# Editing a nanobody against a DUF6377 domain protein: what each change taught

The target here is a DUF6377 domain-containing protein from Bacteroides ovatus, and the sequence shown may be just one domain of it. The binder is a nanobody, a single antibody domain that reaches its target mostly through three loops, CDR1, CDR2 and CDR3. Every pose and every change in binding below came out of a structure prediction model, not a lab bench, so whether any of these designs really binds is unknown.

Residues are numbered straight along each chain as shown, not by an antibody numbering scheme.

Target: MFEEVNQLDNFVLVGQQKLENKQYDSLSSMIHNLNSDFNRKSAFADFDRTFLSLFPTFVENFNSLLQPNDKFALENKDALNSTLRIFALIRLGITESEQISEILGYSVNTVYNYRVRTRNKAVDPANFEKNIRKIGL

Starting nanobody: QVQLVESGGGLVQAGGSLRLSCAASGSITNILFTGWYRQAPGKQRELVATIFSSGSIRYADSVKGRFTISRDNAKNTVYLQMNSLKPEDTAVYYCRHLLVGRFNLEDYWGQGTQVTVSS

This is the structural model for those sequences.
């Protein structure tokens, strides 16, 4: 179930940077905690903070791929919303809706619907998720 | 570092034409998309025309058939030919390149050029 998390070090970031082993272990631990029996609200806060510390421009770059009227405005800059968490996992190489559903505790239909609705807001819908994977550290 | 400079804006009567140019300083590589946007006073900025990395083109419905985006790679310049202009087309027009840079996405905007269409 978490074998995909252990493949983060194969993920080539924009440019020539890769995640360091310590950063990789931290992200893998946070994803594992999301899929446990623990309180998911607390686990989301830890994941969001860790992800945004590693990808501090993620929301800005995510919004650059969207049409002007469809950009996300976050109330808390240290927290992702449900849609942005789905795309954070996709940025990390976890792309199957069933896997994302198990990790986040959302239904598979919810994951699918958020992916489609967000893609339709993109400047380039056909390449949206491919372009998400190009967002750098 | 890339700088974008728009030109070709101005005052024109309804039904007239203008051609906007967007010249880029430096090398433009790894383009995700290039586009023209506009913002009228008190309105949100809107996408007008886009060239994708594939070379395919998309227009906003409000300008289809009247506006044409094109690119001259040799001159490192993107154009917007605007025909059959209406007072509703009055706005500041911005060009944009979104690139894949060395470390992250690089989002370049011009300073804008005013287009005013008198009735």
């Amino acid at each position: 179930m978490f074998e995909e998390v252990n493949q983060l070090d194969n993920f080539v970031l924009v440019g020539q940077q890769k995640l360091e082993n310590k950063q990789y272990d931290s992200l893998s631990s946070m994803i594992h905690n999301l899929n446990s029996d623990f309180n998911r609200k607390s686990a989301f806060a830890d994941f969001d903070r860790t992800f945004l510390s590693l990808f501090p421009t993620f929301v800005e770059n995510f919004n650059s791929l969207l049409q002007p009227n469809d950009k996300f405005a976050l109330e808390n800059k240290d927290a992702l919303n449900s849609t942005l968490r789905i795309f954070a996992l996709i940025r990390l190489g976890i792309t199957e809706s069933e896997q994302i559903s198990e990790i986040l505790g959302y239904s598979v239909n919810t994951v699918y619907n958020y992916r489609v609705r967000t893609r339709n807001k993109a400047v380039d819908p056909a390449n949206f998720e491919k372009n998400i994977r190009k967002i750098g550290l | 570092q890339v700088q974008l400079v728009e030109s070709g804006g101005g005052l024109v009567q309804a039904g007239g034409s203008l051609r906007l140019s967007c010249a880029a300083s430096g090398s433009i590589t790894n383009i995700l998309f290039t586009g023209w946007y506009r913002q009228a006073p008190g309105k949100q900025r809107e996408l007008v025309a886009t060239i994708f990395s594939s070379g395919s083109i998309r227009y906003a419905d409000s300008v289809k058939g009247r506006f044409t985006i094109s690119r001259d790679n040799a001159k490192n310049t993107v154009y917007l030919q605007m025909n059959s202009l209406k007072p509703e087309d009055t706005a500041v027009y911005y060009c944009r390149h979104l690139l894949v840079g060395r470390f992250n996405l690089e989002d370049y905007w011009g300073q804008g050029t005013q287009v005013t269409v008198s009735s």

In its predicted pose, the starting design sat across helical and loop segments of the target. From CDR1, the binder's Leu32 rested on target Asn131 and its Phe33 on target Val123. In CDR2, Phe52 covered target Val123 and Asp124. CDR3 did the most varied work: Arg96 hydrogen-bonded to the backbone of target Ser64, Leu98 lay against the same serine, Phe103 met target Gln17, and Asn104 hydrogen-bonded to target Thr57, Asn61 and the backbone of Gly136. Next to it, Leu105 filled a spot lined by target Asn61, Leu65, Lys134 and Ile135. The framework helped too, with Tyr37 on target Pro68, Gln44 on Asn69 and Leu47 on Val123.

Each step below was built on the incumbent, meaning the best design up to that point. At step 1 that is the starting design.

## 1. Leu32 to Phe

Probably, Leu32 to Phe left the binder binding the target much less tightly, going by the prediction. The incumbent stayed.

Leu32, in CDR1, had been resting on target Asn131. With phenylalanine there, the model no longer settled on a trustworthy placement, so there are no new contacts to compare. Phenylalanine is also hydrophobic but bulkier and aromatic, so the likeliest reading is that the extra size was poorly tolerated.

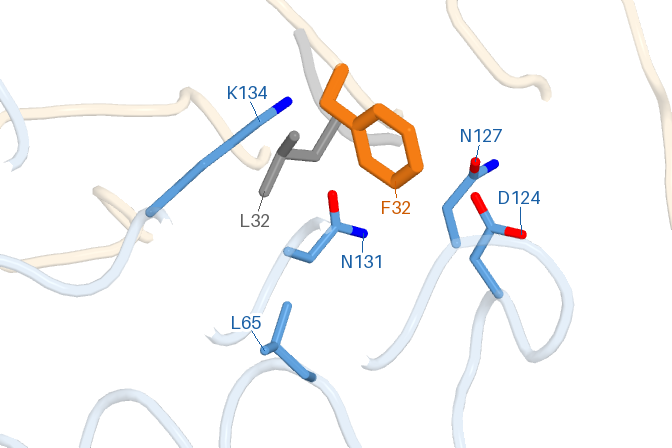
Leu32 to Phe, with the variant laid onto the earlier design's pose, near target Leu65, Asp124, Asn127, Asn131 and Lys134; the old side chain is gray, the new one orange and the target's residues blue. Dashes in these pictures mark polar contacts in a single prediction; the text goes by what most predictions agree on, which may be fewer bonds.

## 2. Arg58 to Val

Computed for Arg58 to Val: much weaker binding to the target. The incumbent was unchanged.

Arg58 sits at the CDR2 end of the binder and made only light contact with target Gln67, Ala122, Val123 and Pro125. Valine is shorter and carries no charge, and the predicted complex lost its definition. Perhaps the arginine's reach and polarity mattered more than its slight contacts suggested.

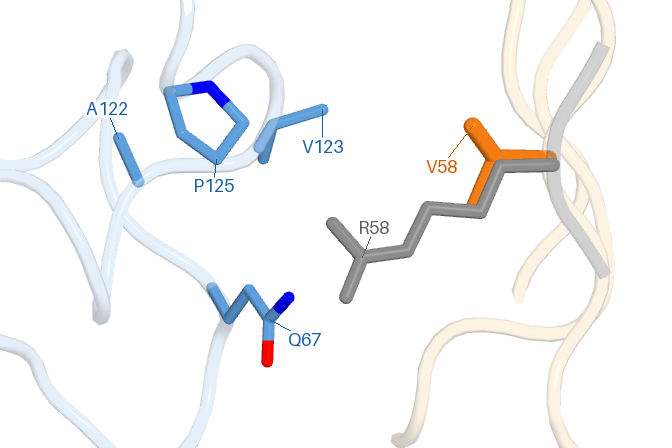
Arg58 to Val, with the variant laid onto the earlier design's pose, near target Gln67, Ala122, Val123 and Pro125.

## 3. Leu98 to Ala, Gly101 to Tyr and Asn104 to Ile

Summary for Leu98 to Ala with Gly101 to Tyr and Asn104 to Ile: a large predicted setback. The incumbent held its place.

All three edits fell in CDR3. Leu98 had covered target Ser64, Gly101 had no lasting contact with the target, and Asn104 had its hydrogen bonds to target Thr57, Asn61 and the backbone of Gly136. No dependable pose came back for the triple variant. Isoleucine cannot make the side-chain hydrogen bonds that asparagine made, which may have contributed, but the three edits came together and the blame can't be divided.

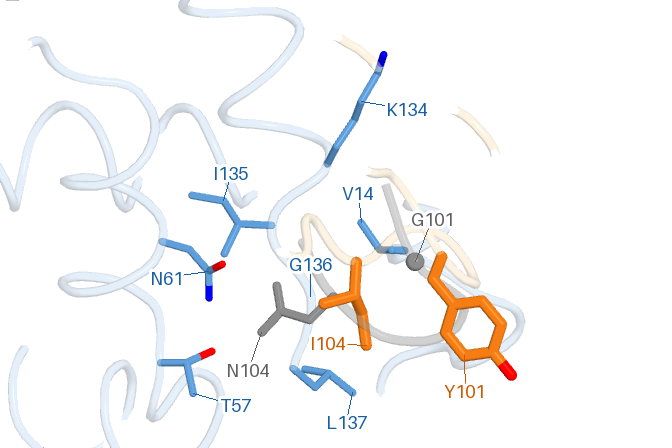
Asn104 to Ile and Gly101 to Tyr, with the variant laid onto the earlier design's pose, near target Val14, Thr57, Asn61, Lys134, Ile135, Gly136 and Leu137.

## 4. Phe33 to Tyr, Arg102 to Thr and Phe103 to Ser

My guess, following the model, is that Phe33 to Tyr, Arg102 to Thr and Phe103 to Ser together weakened binding by a wide margin. The incumbent carried on.

Phe33 in CDR1 had lain on target Val123. In CDR3, Arg102 had grazed target Gln16 and Phe103 had covered target Gln17. The model could not place the variant reliably. All three replacements carry a hydroxyl group, and two of them removed an aromatic ring or a charge, so lost hydrophobic cover is one possible reason. Which edit did the damage is not known.

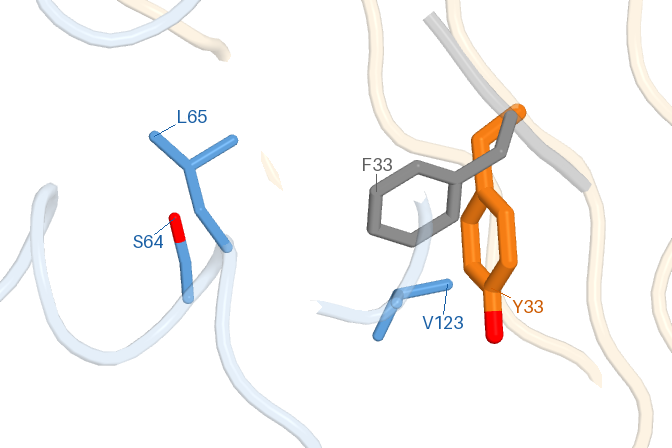
Phe33 to Tyr, with the variant laid onto the earlier design's pose, near target Ser64, Leu65 and Val123.

## 5. Asn104 to His

So, the Asn104 to His variant versus the incumbent: the variant was predicted to bind much weaker. The incumbent stayed in place.

This edit tested CDR3 position 104 alone. Asparagine had hydrogen-bonded to target Thr57 and Asn61 and to the backbone of Gly136, which it also touched. Histidine is polar and can hydrogen-bond too, yet the modelled interface became unreliable. Since polarity was largely kept, the larger ring is the more likely problem.

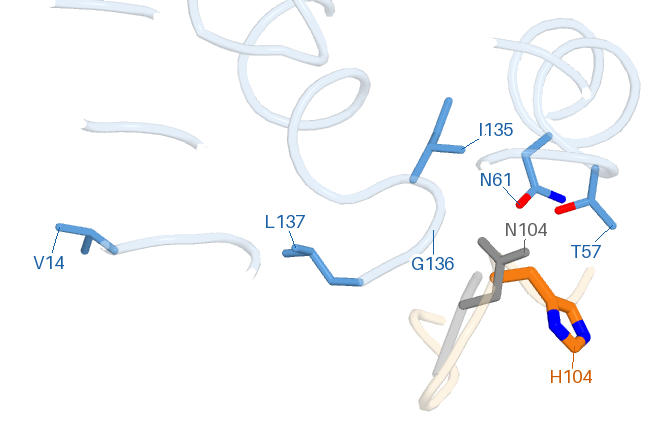
Asn104 to His near target Val14, Thr57, Asn61, Ile135, Gly136 and Leu137.

## 6. Arg96 to Lys

Probably, Arg96 to Lys left the binder binding the target far less tightly, in the model's view. The incumbent was kept.

Arg96, at the start of CDR3, used its side chain to hydrogen-bond to the backbone of target Ser64. Lysine keeps the positive charge, but its single amine offers fewer ways to hydrogen-bond than arginine's larger group. The prediction gave no firm pose for the lysine version, which suggests that charge alone was not enough here.

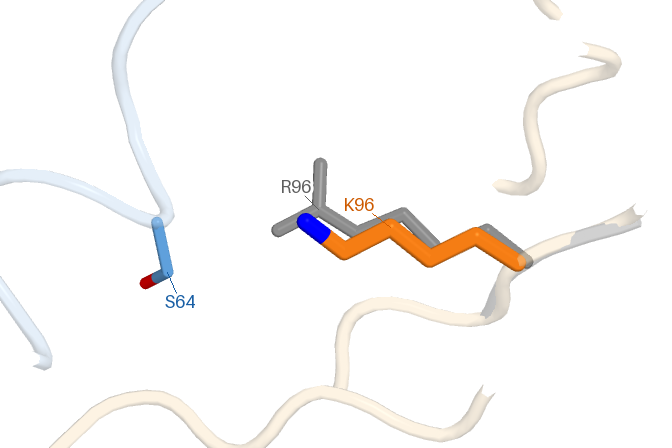
Arg96 to Lys, with the variant laid onto the earlier design's pose, near target Ser64.

## 7. Thr50 to Trp, Arg96 to Lys and Asp107 to Thr

Computed for Thr50 to Trp, Arg96 to Lys and Asp107 to Thr: much weaker binding to the target. The incumbent did not change.

Thr50 in CDR2 had only brushed target Val123, and Asp107 in CDR3 had only brushed target Ser64, while Arg96 held its hydrogen bond to that serine's backbone. Again the model offered no placement worth trusting. Arg96 to Lys had already failed alone at step 6, so it may account for much of this result. The step says little about tryptophan at 50 or threonine at 107.

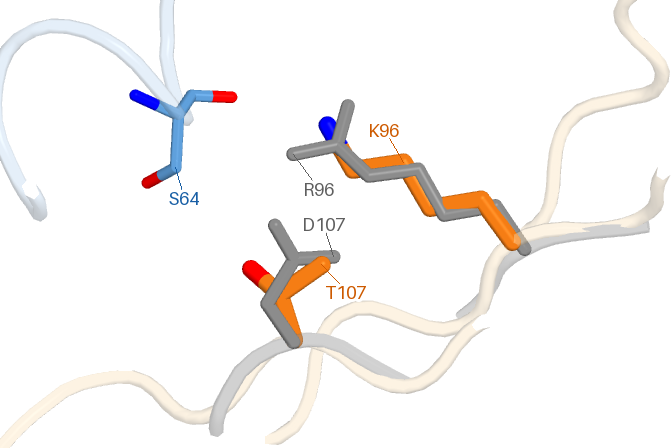
Arg96 to Lys and Asp107 to Thr, with the variant laid onto the earlier design's pose, near target Ser64.

## 8. Phe103 to Gln, Asn104 to Met and Leu105 to Thr

Summary for Phe103 to Gln with Asn104 to Met and Leu105 to Thr: a predicted setback, and a large one. The incumbent remained.

These are three neighbors in CDR3. Phe103 had covered target Gln17, Asn104 had supplied its hydrogen bonds, and Leu105 had sat among target Asn61, Leu65, Lys134 and Ile135. The variant's pose was too uncertain to read. Threonine is smaller and more polar than leucine, so it would probably fill that partly greasy spot less well, though the edits can't be separated.

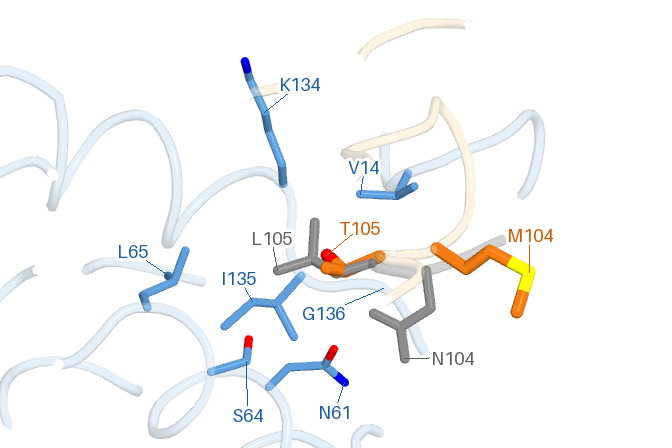
Leu105 to Thr and Asn104 to Met, with the variant laid onto the earlier design's pose, near target Val14, Asn61, Ser64, Leu65, Lys134, Ile135 and Gly136.

## 9. Leu32 to Gln, Phe33 to Gln and Arg102 to Phe

My guess, based on the computed result, is that Leu32 to Gln, Phe33 to Gln and Arg102 to Phe weakened binding severely. The incumbent survived.

Two hydrophobic CDR1 side chains, Leu32 on target Asn131 and Phe33 on target Val123, both became polar glutamines. Arg102, which had only skimmed target Gln16, became phenylalanine. The predicted arrangement fell apart. Losing hydrophobic surface opposite Val123 is a reasonable suspect, but no single edit was isolated.

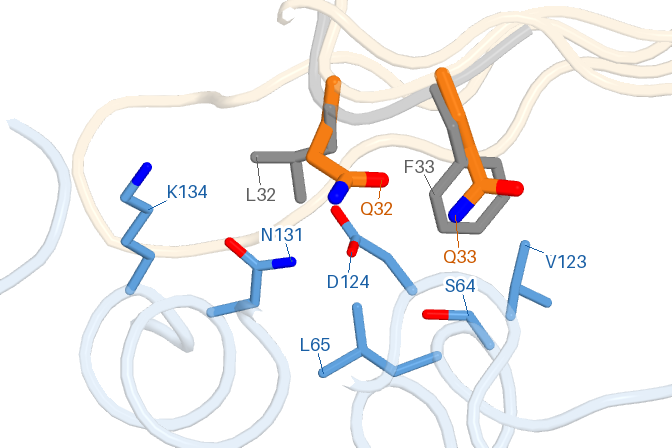
Leu32 to Gln and Phe33 to Gln, with the variant laid onto the earlier design's pose, near target Ser64, Leu65, Val123, Asp124, Asn131 and Lys134.

## 10. Gly101 to Leu

So, the Gly101 to Leu variant versus the incumbent: the variant was predicted to bind much weaker. The incumbent stood.

Gly101 in CDR3 had no steady contact with the target, and the variant yielded no pose to rely on. The contacts therefore don't explain the loss. Glycine is the smallest and most flexible residue, so the loop itself may depend on it.

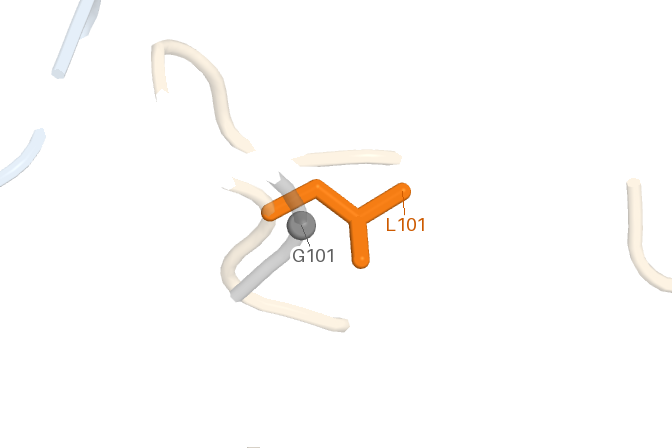
Gly101 to Leu, with no target residue close enough to be drawn.

## 11. Leu32 to Phe, Phe33 to Tyr and Leu98 to Met

Probably, Leu32 to Phe, Phe33 to Tyr and Leu98 to Met left the binder binding the target much less tightly, as modelled. The incumbent was retained.

Leu32 had met target Asn131, Phe33 target Val123 and Leu98 target Ser64. None of those contacts could be confirmed in the variant, whose placement was unreliable. Leu32 to Phe had failed alone at step 1, which could be enough to explain this. Tyrosine at 33 and methionine at 98 remain unjudged on their own.

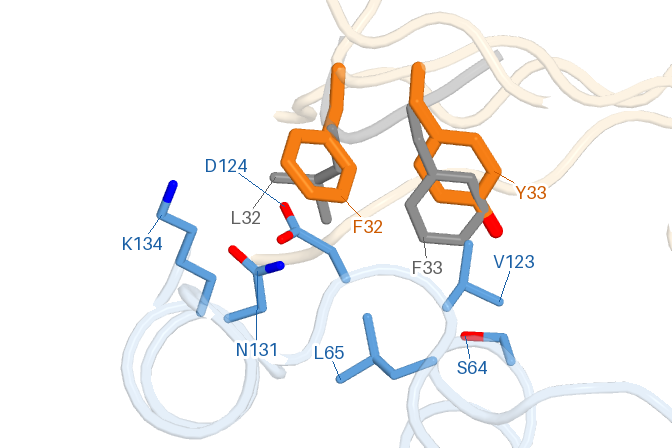
Leu32 to Phe and Phe33 to Tyr, with the variant laid onto the earlier design's pose, near target Ser64, Leu65, Val123, Asp124, Asn131 and Lys134.

## 12. Phe52 to Pro, Val100 to Ala and Phe103 to Tyr

Computed for Phe52 to Pro, Val100 to Ala and Phe103 to Tyr: plainly tighter binding to the target. This variant became the new incumbent.

In CDR2, Pro52 kept the contact with target Asp124 but gave up Val123. In CDR3, Ala100 settled against target Lys134, which Val100 had only grazed, and Tyr103 swapped Phe103's contact with Gln17 for a backbone-to-backbone hydrogen bond with Leu137. Elsewhere, Leu32 gained target Lys134, Phe33 gained Leu65, and the backbone of Ser54 hydrogen-bonded to Asn127. Against that, Asn104 lost its bond to the Gly136 backbone and Leu105 lost Lys134. A small overall shift in the pose may lie behind the gain, but credit can't be assigned to one edit.

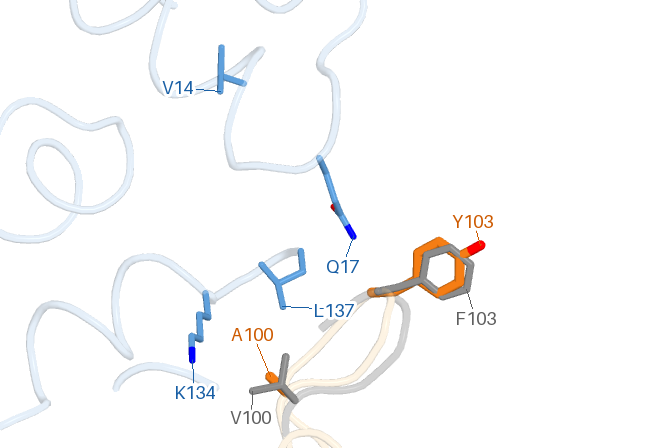
Phe103 to Tyr and Val100 to Ala near target Val14, Gln17, Lys134 and Leu137.

## 13. Asn104 to Gly

Summary for Asn104 to Gly: a plain improvement, as predicted. It was carried forward as the incumbent.

Asn104 had still been hydrogen-bonding to target Thr57 and Asn61 and leaning on Thr57. Gly104 had no side chain to do either, and kept only slight contact with target Asn61 and Gly136. On contacts alone this should have been a loss, so they don't explain the gain. One inference fits every residue tried here: bulkier histidine failed alone, isoleucine and methionine failed in company, and the smallest residue did well, so this spot may simply favor little bulk.

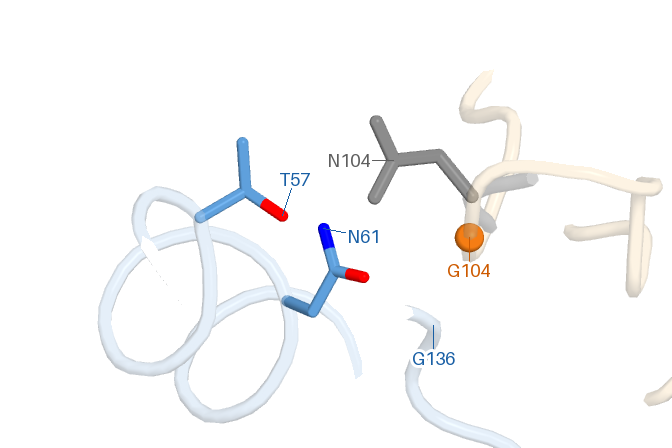
Asn104 to Gly near target Thr57, Asn61 and Gly136.

## 14. Pro52 to Phe

My guess, from the prediction, is that Pro52 to Phe left binding about unchanged. The incumbent, with Pro52, was kept.

This edit put back the CDR2 residue of the starting design. Phe52 regained target Val123 alongside Asp124, but Phe33 lost target Leu65, and Ser54 lost both its backbone and side-chain hydrogen bonds to Asn127. Gains and losses may have roughly cancelled. It also suggests that proline at 52 was not, by itself, a major source of the improvement at step 12.

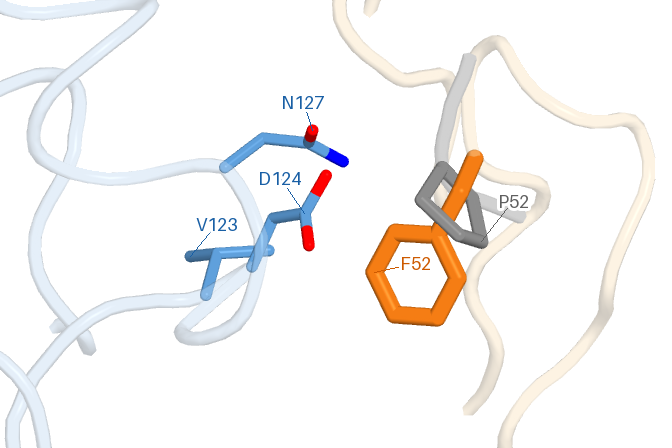
Pro52 to Phe near target Val123, Asp124 and Asn127.

## 15. Leu32 to Trp

So, the Leu32 to Trp variant versus the incumbent: the variant was predicted to bind much weaker. The incumbent was not replaced.

By now Leu32 was touching target Asn131 and Lys134. Tryptophan, the largest side chain, left the model without a credible pose. As with phenylalanine at step 1, excess size is the likely reason.

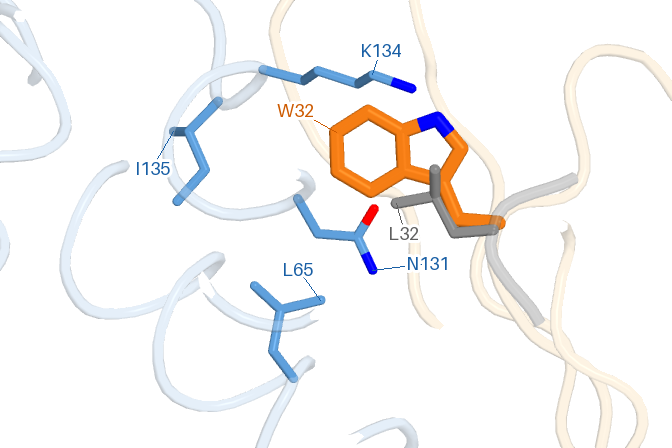
Leu32 to Trp near target Leu65, Asn131, Lys134 and Ile135.

## Where it ended, and what this target wants

The best design was the one from step 13, carrying Pro52, Ala100, Tyr103 and Gly104. It was predicted to bind far better than the starting design, though the model was only moderately confident in its interface.

Final nanobody: QVQLVESGGGLVQAGGSLRLSCAASGSITNILFTGWYRQAPGKQRELVATIPSSGSIRYADSVKGRFTISRDNAKNTVYLQMNSLKPEDTAVYYCRHLLAGRYGLEDYWGQGTQVTVSS

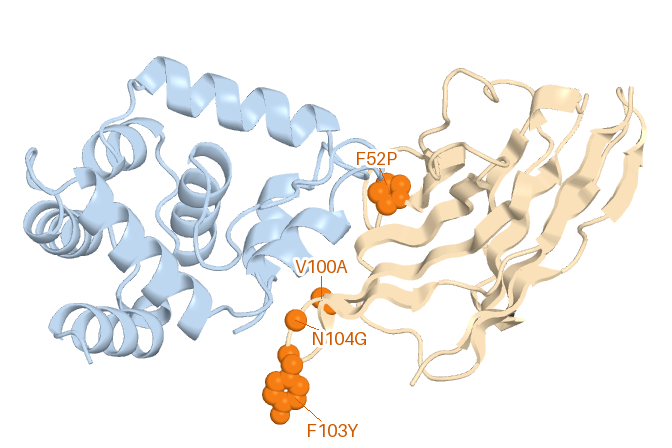
The whole final complex, with the target in pale blue, the binder in pale orange and the side chains that differ from the start as orange spheres.

The predictions favor a mid-sized hydrophobic residue at binder position 32, where leucine met target Asn131 and Lys134; both larger aromatics failed there alone. Phe33, against target Leu65 and Val123, looks worth keeping, though its replacements were only tried in company. The same caution covers Leu98 on target Ser64 and Leu105 among target Asn61, Leu65, Lys134 and Ile135.

Arginine is favored at 96, where it hydrogen-bonded to the backbone of target Ser64 and lysine was no substitute. It is also favored at 58, where in the final pose it hydrogen-bonded to the backbone of target Val123 and lay against Pro125. Valine failed there.

In CDR3, small residues are favored at 101 and 104. Leucine at 101 and histidine at 104 both failed alone, while glycine at 104 helped despite giving up hydrogen bonds. Ala100 and Tyr103 belong to a combination that worked, but neither has been shown to help by itself. Position 52 seems forgiving, as proline and phenylalanine came out about even.

What to avoid, then, is added bulk at 32, 101 or 104, and the loss of arginine at 96 or 58. The wider lesson is that counting contacts can mislead: the edit at 104 looked poorer on paper and was still predicted to bind better.